Substitutions in a minibinder against a DUF1801 protein

The target is a DUF1801 domain-containing protein from a Microbacteriaceae bacterium.

Target sequence: MRKLERDEAELYFDLIPKSQAEVLLDLRARLVKLAKAEEDLIISYQLPTIRVEGKNFLAFAAWKDFYSIYLLSGRLGEFIADELTQGDLDKSTLRFAWNERVTDKTLKLLIKAKKEELAAKAR

Starting binder: QILSEEEMVEKALEQQSGFDRKKATEFVKAYRELVVEKGESFEYVQSYFEENFPDDAAEFLSAIFNIFLQ

Folding the sequences together gives this model.
């Protein structure tokens, strides 16, 4: 069961460099808006997580030399690989250098693909 | 869900391609000790892997995240 605690959510961003936190908070804000996701900041398995309609949708994390978006799917990467114009995709994980801002075009691609996947699983 | 060590190794190899089965087994054992047995924080777990397996930490923990957040 996923656990939401306000202190844990705020702690994640307080414990990484400010420049990295700014990148990831911008990413989160854009994902929430574009996906119409739940606005509460959620930490799940110690990562900032985007939820849509009560389900985990995407997650992301800071690393020393890059940040990652986690597709939370073994198959979604195959579906979107030919349409991606940025990032480094390995199966379920999409990586970006810290100076590579994810475009709204890319976010919309991820969101559309993820919503279609979840709709198919709900059948 | 409680996964066995072997199930975690198989699933990790399905999520990322940056490590082989031998490394996956080593990393899964370390992860389970830190998280399941000792209850360590994410900051500690990330630091442990970055310190002890610097070339593999992001790859392995990325696999873990994709497994358990689905």
């Amino acid at each position: 069961m996923r656990k939401l605690e306000r202190d844990e959510a705020e702690l994640y961003f307080d414990l990484i460099p400010k420049s990295q936190a700014e990148v990831l908070l911008d990413l989160r804000a854009r994902l929430v808006k574009l996906a119409k996701a739940e606005e509460d900041l959620i930490i799940s398995y110690q990562l900032p997580t985007i939820r849509v309609e009560g389900k985990n949708f995407l997650a992301f994390a800071a690393w020393k030399d890059f940040y990652s978006i986690y597709l939370l799917s073994g198959r979604l990467g195959e579906f979107i690989a030919d349409e991606l114009t940025q990032g480094d995709l390995d199966k379920s994980t999409l990586r970006f250098a810290w100076n590579e801002r994810v475009t709204d075009k890319t976010l919309k691609l991820l969101i559309k693909a993820k919503k279609e996947e979840l709709a198919a699983k709900a059948r | 869900q409680i996964l066995s060590e072997e199930e975690m190794v198989e699933k990790a190899l399905e999520q990322q391609s940056g490590f082989d089965r031998k490394k996956a087994t080593e990393f899964v054992k370390a992860y389970r000790e830190l998280v399941v047995e000792k209850g360590e924080s994410f900051e500690y777990v990330q630091s442990y892997f970055e310190e002890n397996f610097p070339d593999d930490a992001a790859e392995f923990l990325s696999a873990i995240f994709n497994i358990f957040l689905q």

Every structure and binding outcome here is a computed prediction, not a measurement.

With the starting binder as the baseline, what follows from A to F at position 58 and S to L at 62?

Result: The calculation strongly disfavors this mutant and cannot place it reliably. Binder A58 lies against target W63 and F66, and S62 hydrogen-bonds to target Y70. Larger side chains may crowd this surface, and leucine cannot make that bond.

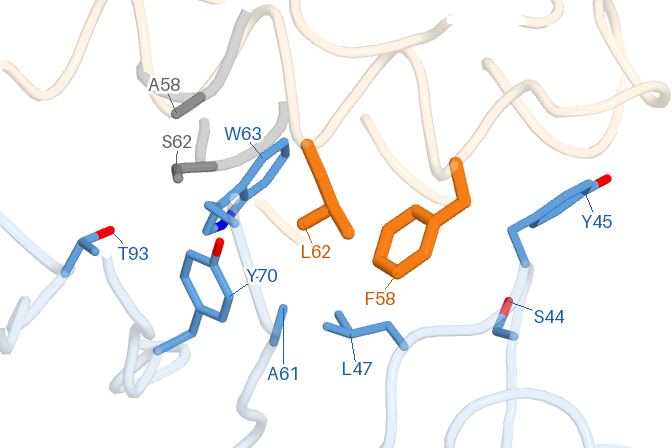
S to L at 62 and A to F at 58 near target W63, Y70 and T93, with old side chains gray, new ones orange and target residues blue. Throughout, dashed lines are the polar contacts of just the one model drawn; only those that persist from model to model count as bonds in the text.

What about Q to N at position 16, F to M at 42, E to D at 50 and L to Q at 69?

Result: A much weaker binder is expected, with an uncertain pose. Baseline Q16 hydrogen-bonds to target D90 and T93, F42 meets target Q46, and L69 nestles among target Y45, L47 and L72. Polar glutamine may suit that greasy patch poorly, though no substitution is tested alone.

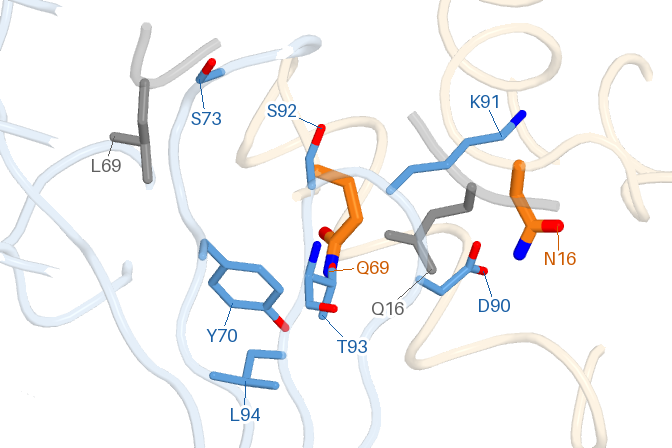
L to Q at 69 and Q to N at 16, overlaid on the baseline pose, with target Y70, D90 and T93.

How does the binder fare with L to I at position 13, E to Q at 14, Q to L at 15 and F to W at 42?

Result: It is disfavored by the calculation, which finds no dependable arrangement. Leucine cannot reproduce a side-chain hydrogen bond from binder Q15 to target S92, and tryptophan adds bulk beside target Q46. Either could contribute.

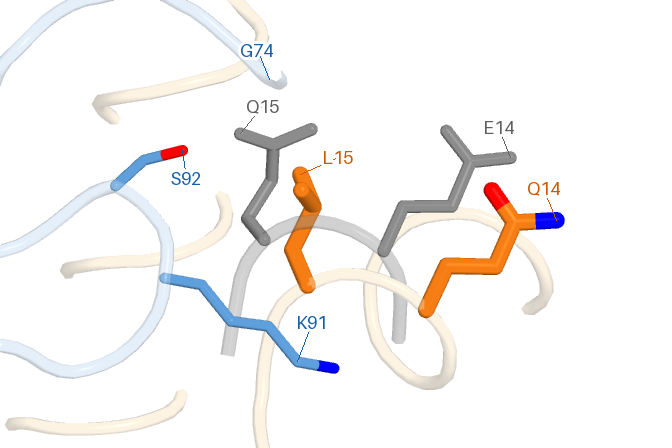
Q to L at 15 and E to Q at 14, with target G74, K91 and S92.

What do E to M at position 50 and F to W at 65 do?

Result: Predicted binding is far weaker, and the pose is unresolved. Binder E50 only grazes target W63, whereas F65 sits among target L47, W63 and Y70, where a larger ring may not fit.

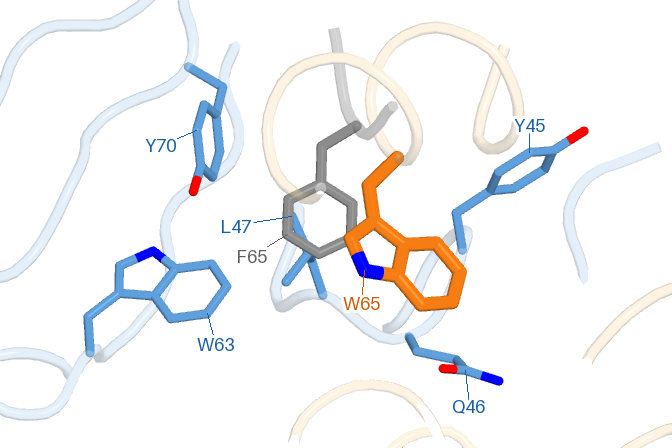
F to W at 65, overlaid on the baseline pose, with target L47, W63 and Y70.

What happens with Q to K at position 15, E to D at 40 and Q to M at 46?

Result: The calculation heavily disfavors the mutant and leaves its placement uncertain. Binder Q15 bonds to target S92, E40 has no steady partner, and Q46 rests on target W63. Losing either glutamine's amide could matter, but these contacts do not settle the cause.

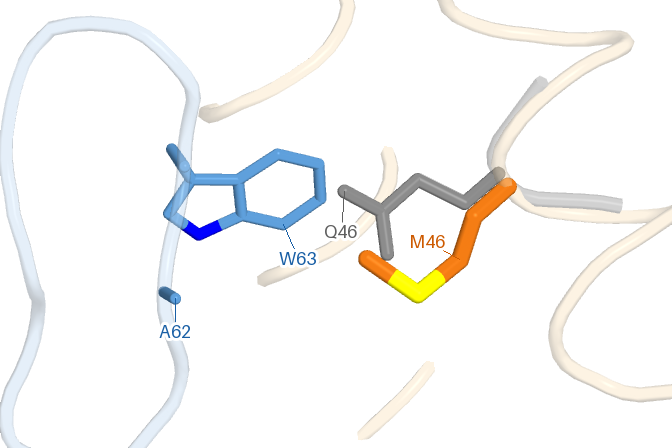
Q to M at 46, overlaid on the baseline pose, with target A62 and W63.

What comes of S to P at position 41, A to P at 58 and F to I at 65?

Result: This mutant is expected to be a stronger binder and becomes the baseline. Binder P58 keeps alanine's contacts with target W63 and F66, while I65 holds target L47 and Y70 but leaves W63. Binder F42 gains target Y12, L47 and A61, as hydrogen bonds from binder positions 13, 15 and 16 are lost. The smaller isoleucine may let the binder settle differently, and the prolines may stiffen it, but their effects are not separated.

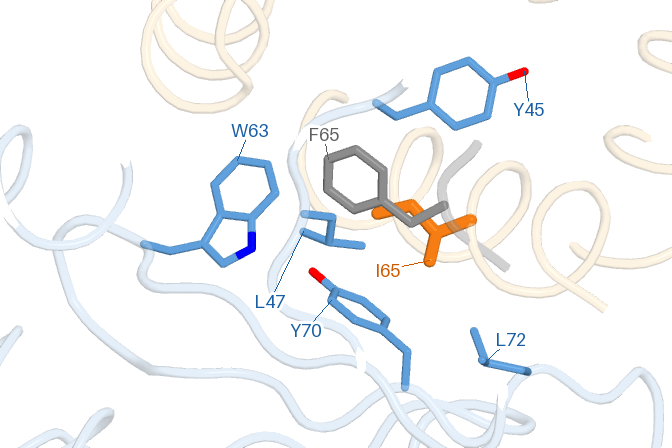
F to I at 65, with target L47, W63 and Y70.

What is the effect of E to Q at position 14, Y to R at 31, F to E at 42 and F to Q at 68?

Result: The mutant is strongly disfavored by the calculation. Binder Q68 adds a hydrogen bond to target Y45, but E42 loses the ring's hold on target Y12, Q46, L47 and A61. Trading that largely nonpolar contact for a charge is a plausible cause.

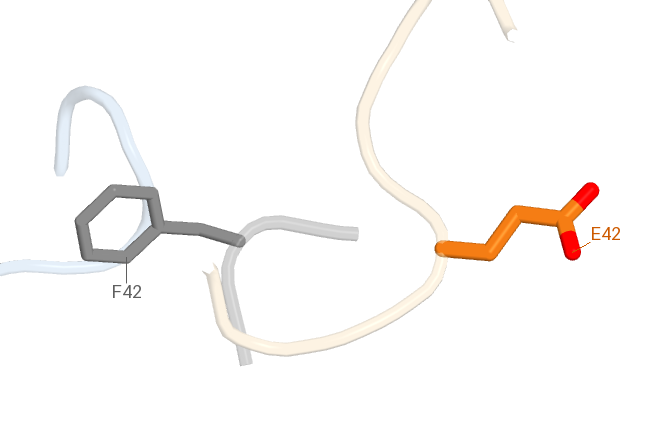
F to E at 42, with the old binder overlaid on the new pose and no target residue near enough to draw.

How about Q to E at position 15, Q to D at 16 and S to A at 62?

Result: Weaker binding is predicted. Binder E15 gains a backbone hydrogen bond to target K91, and position 16 stays peripheral. A62 still touches target Y70 and T93 but loses serine's hydrogen bond to R95, which suggests that the hydroxyl is useful.

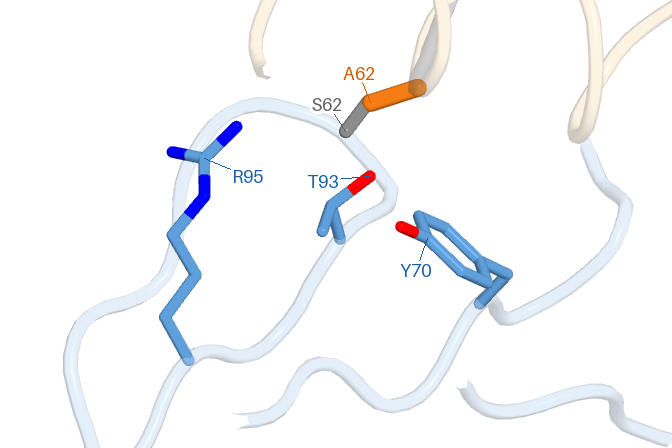
S to A at 62, with target Y70, T93 and R95.

Where do Y to F at position 31, F to Y at 42, L to I at 61 and I to F at 65 lead?

Result: They give a much weaker predicted binder with no reliable pose. Tyrosine brings a hydroxyl to the contact with target L47 and A61, isoleucine reshapes the one with W63, and F65 restores bulk beside L47 and Y70. These conservative changes may together spoil a close fit.

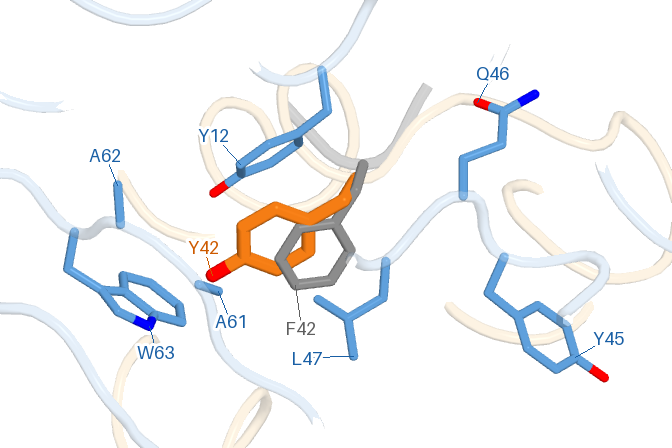
F to Y at 42, overlaid on the baseline pose, with target Y12, Q46, L47 and A61.

What follows from F to R at position 42, F to R at 68 and L to I at 69?

Result: The calculation disfavors this mutant by a wide margin and cannot position it with confidence. Charged arginines replace rings that meet target L47 and Y45, probably a poor match for those surfaces. Isoleucine also alters the shape presented to target L72.

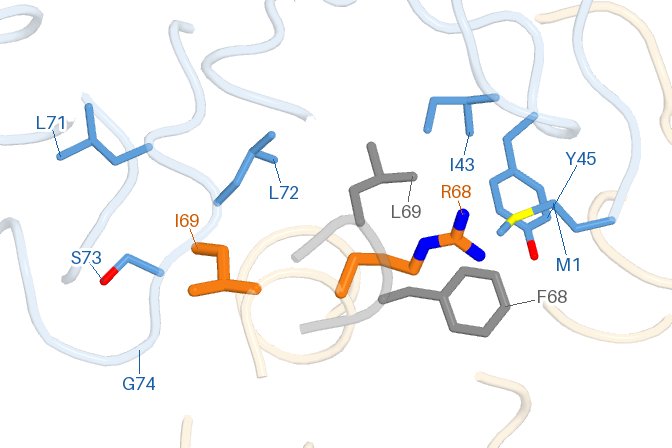
L to I at 69 and F to R at 68, overlaid on the baseline pose, with target M1, Y45 and L72.

What about E to L at position 40, E to K at 43, E to A at 50 and N to T at 66?

Result: The calculation favors the mutant, and all four substitutions carry forward. Binder E43 meets target L15, whereas K43 spans Y12, L15 and I16, probably using its longer hydrocarbon stem. T66 hydrogen-bonds to target S92 in place of asparagine's bonds to L71, L72 and T93, while L40 and A50 contribute little contact. Binder Q46 gains a hydrogen bond to target Y12, and S62 switches its bond from R95 to T93. No one substitution can be credited.

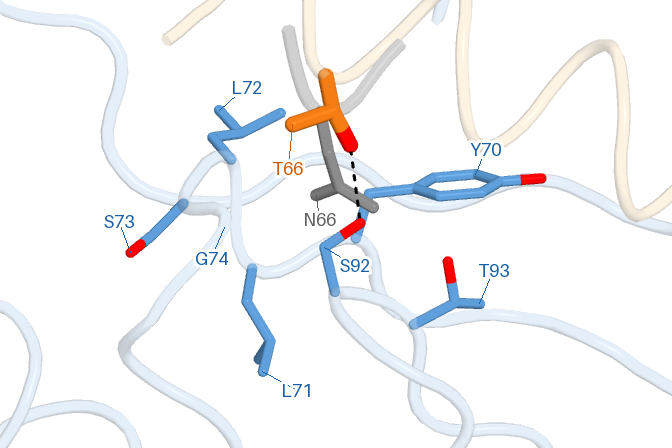
N to T at 66, with target L71, L72, S92 and T93.

What do S to T at position 4 and E to D at 59 bring?

Result: A stronger binder is expected, so this is the new baseline. Position 4 has no steady target contact either way. Binder E59 only brushes target R95, but D59 forms a salt bridge with it, and binder S62 bonds to R95 again. That pairing may outweigh the nearby like charge of target D90.

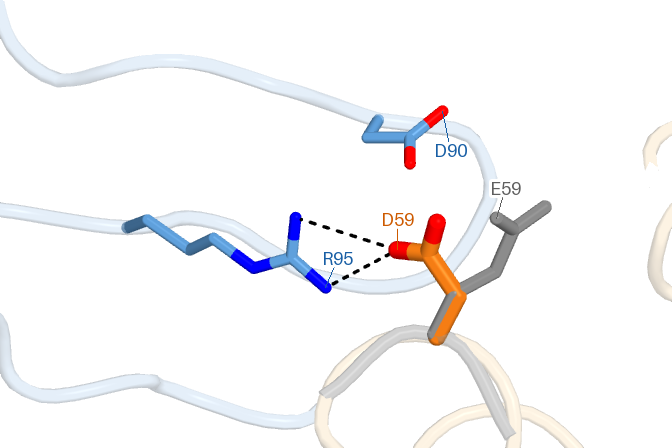
E to D at 59, with target D90 and R95.

How does the binder respond to F to Y at position 42, P to L at 58, I to V at 65 and L to F at 69?

Result: Predicted binding falls sharply, and the pose becomes uncertain. Each substitution resizes a nonpolar contact: 42 with target Y45 and L47, 58 with W63 and F66, 65 with L47 and Y70, and 69 with L72. Crowding, or a gap left by valine, could be responsible.

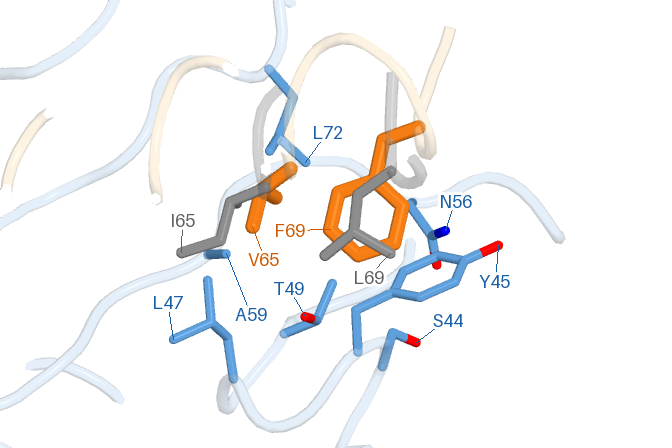
L to F at 69 and I to V at 65, with target Y45, L47, N56 and L72.

What happens with A to V at position 12, Q to D at 16, E to D at 33 and F to L at 68?

Result: This mutant is favored by the calculation and replaces the baseline. Binder L68 rests against target Y45, which F68 only skims, so leucine may fit better. The other positions make little or no contact, though indirect effects remain possible. D16 also appears in an earlier disfavored mutant, so it is not decisive alone.

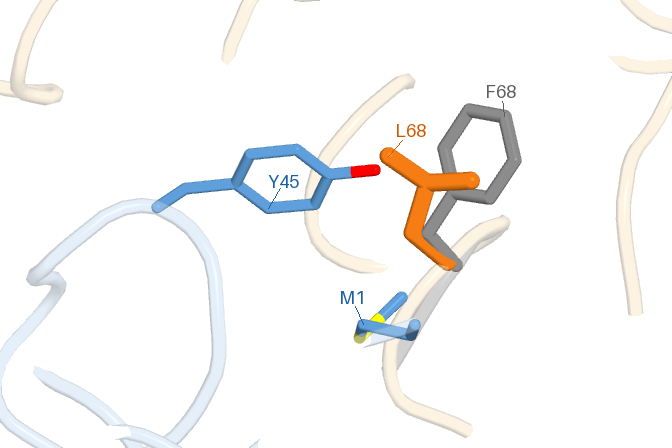
F to L at 68, with target M1 and Y45.

What is the effect of K to L at position 43 and Q to R at 46?

Result: The mutant is expected to bind much more weakly. Binder L43 keeps lysine's contacts with target Y12, L15 and I16. R46 still meets target W63 and bonds to the A62 backbone, but loses the hydrogen bond to Y12, and binder Y44 leaves target L15. Those losses may explain the drop.

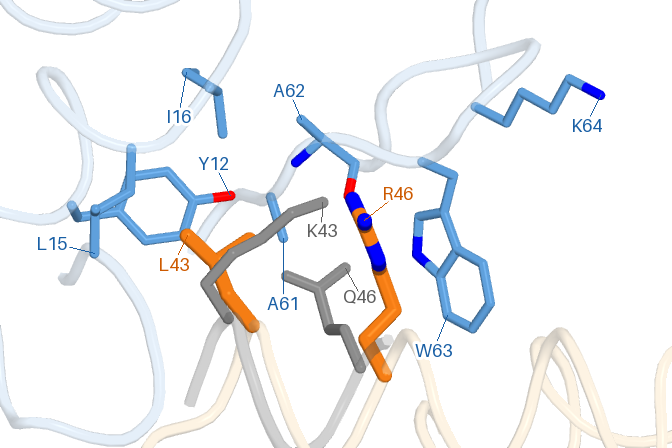
K to L at 43 and Q to R at 46, with target Y12, L15, I16, A62 and W63.

What comes of Y to F at position 31, F to R at 42, Q to L at 46 and L to F at 68?

Result: The calculation strongly disfavors it and yields no trustworthy pose. Binder L46 cannot make glutamine's hydrogen bonds to target Y12 and A62, R42 puts charge beside target Y45 and L47, and F68 restores the ring that hardly reached Y45. Any of these could contribute.

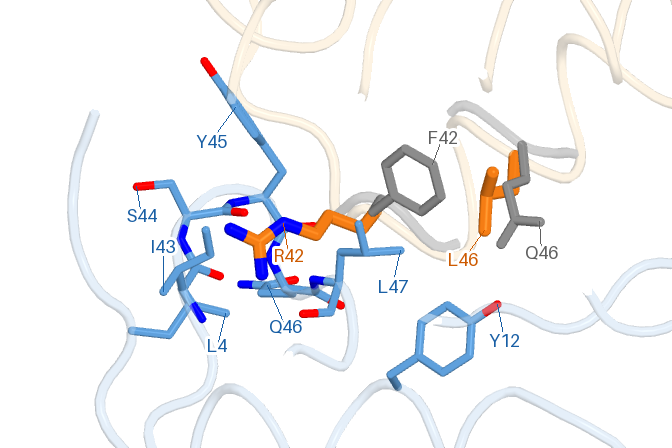
Q to L at 46 and F to R at 42, overlaid on the baseline pose, with target Y12, Y45 and L47.

The best design is the baseline that gained V12, D16, D33 and L68. It is expected to be a far stronger binder than the start, and its interface is modelled with confidence.

Final binder: QILTEEEMVEKVLEQDSGFDRKKATEFVKAYRDLVVEKGLPFKYVQSYFAENFPDDAPDFLSAIITILLQ

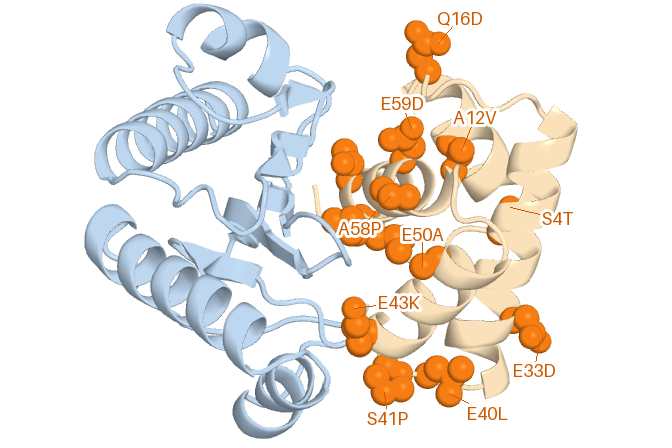
The final complex, with the target pale blue, the binder pale orange and side chains that differ from the start as orange spheres.

The predictions favor closely fitted nonpolar side chains from the binder's third and fourth helices. F42 covers target Y45 and L47, I65 meets L47 and Y70, L68 meets Y45, and L69 meets M1 and L72. Compact P58 and neighboring L61 lie against target W63, while the stem of K43 crosses Y12, L15 and I16.

They also favor well-placed polar groups: binder Q46 bonding to target Y12 and the A62 backbone, small hydroxyl-bearing S62 and T66 bonding to T93 and S92, and acidic D59 pairing with R95.

The calculation argues against bulky residues at binder positions 58, 62 and 65, and against charge at 42 or 68. Every mutant replacing F42, Q46, S62 or L69 is disfavored, even when the change is conservative. Since substitutions always come in groups, these preferences are inferences from combinations.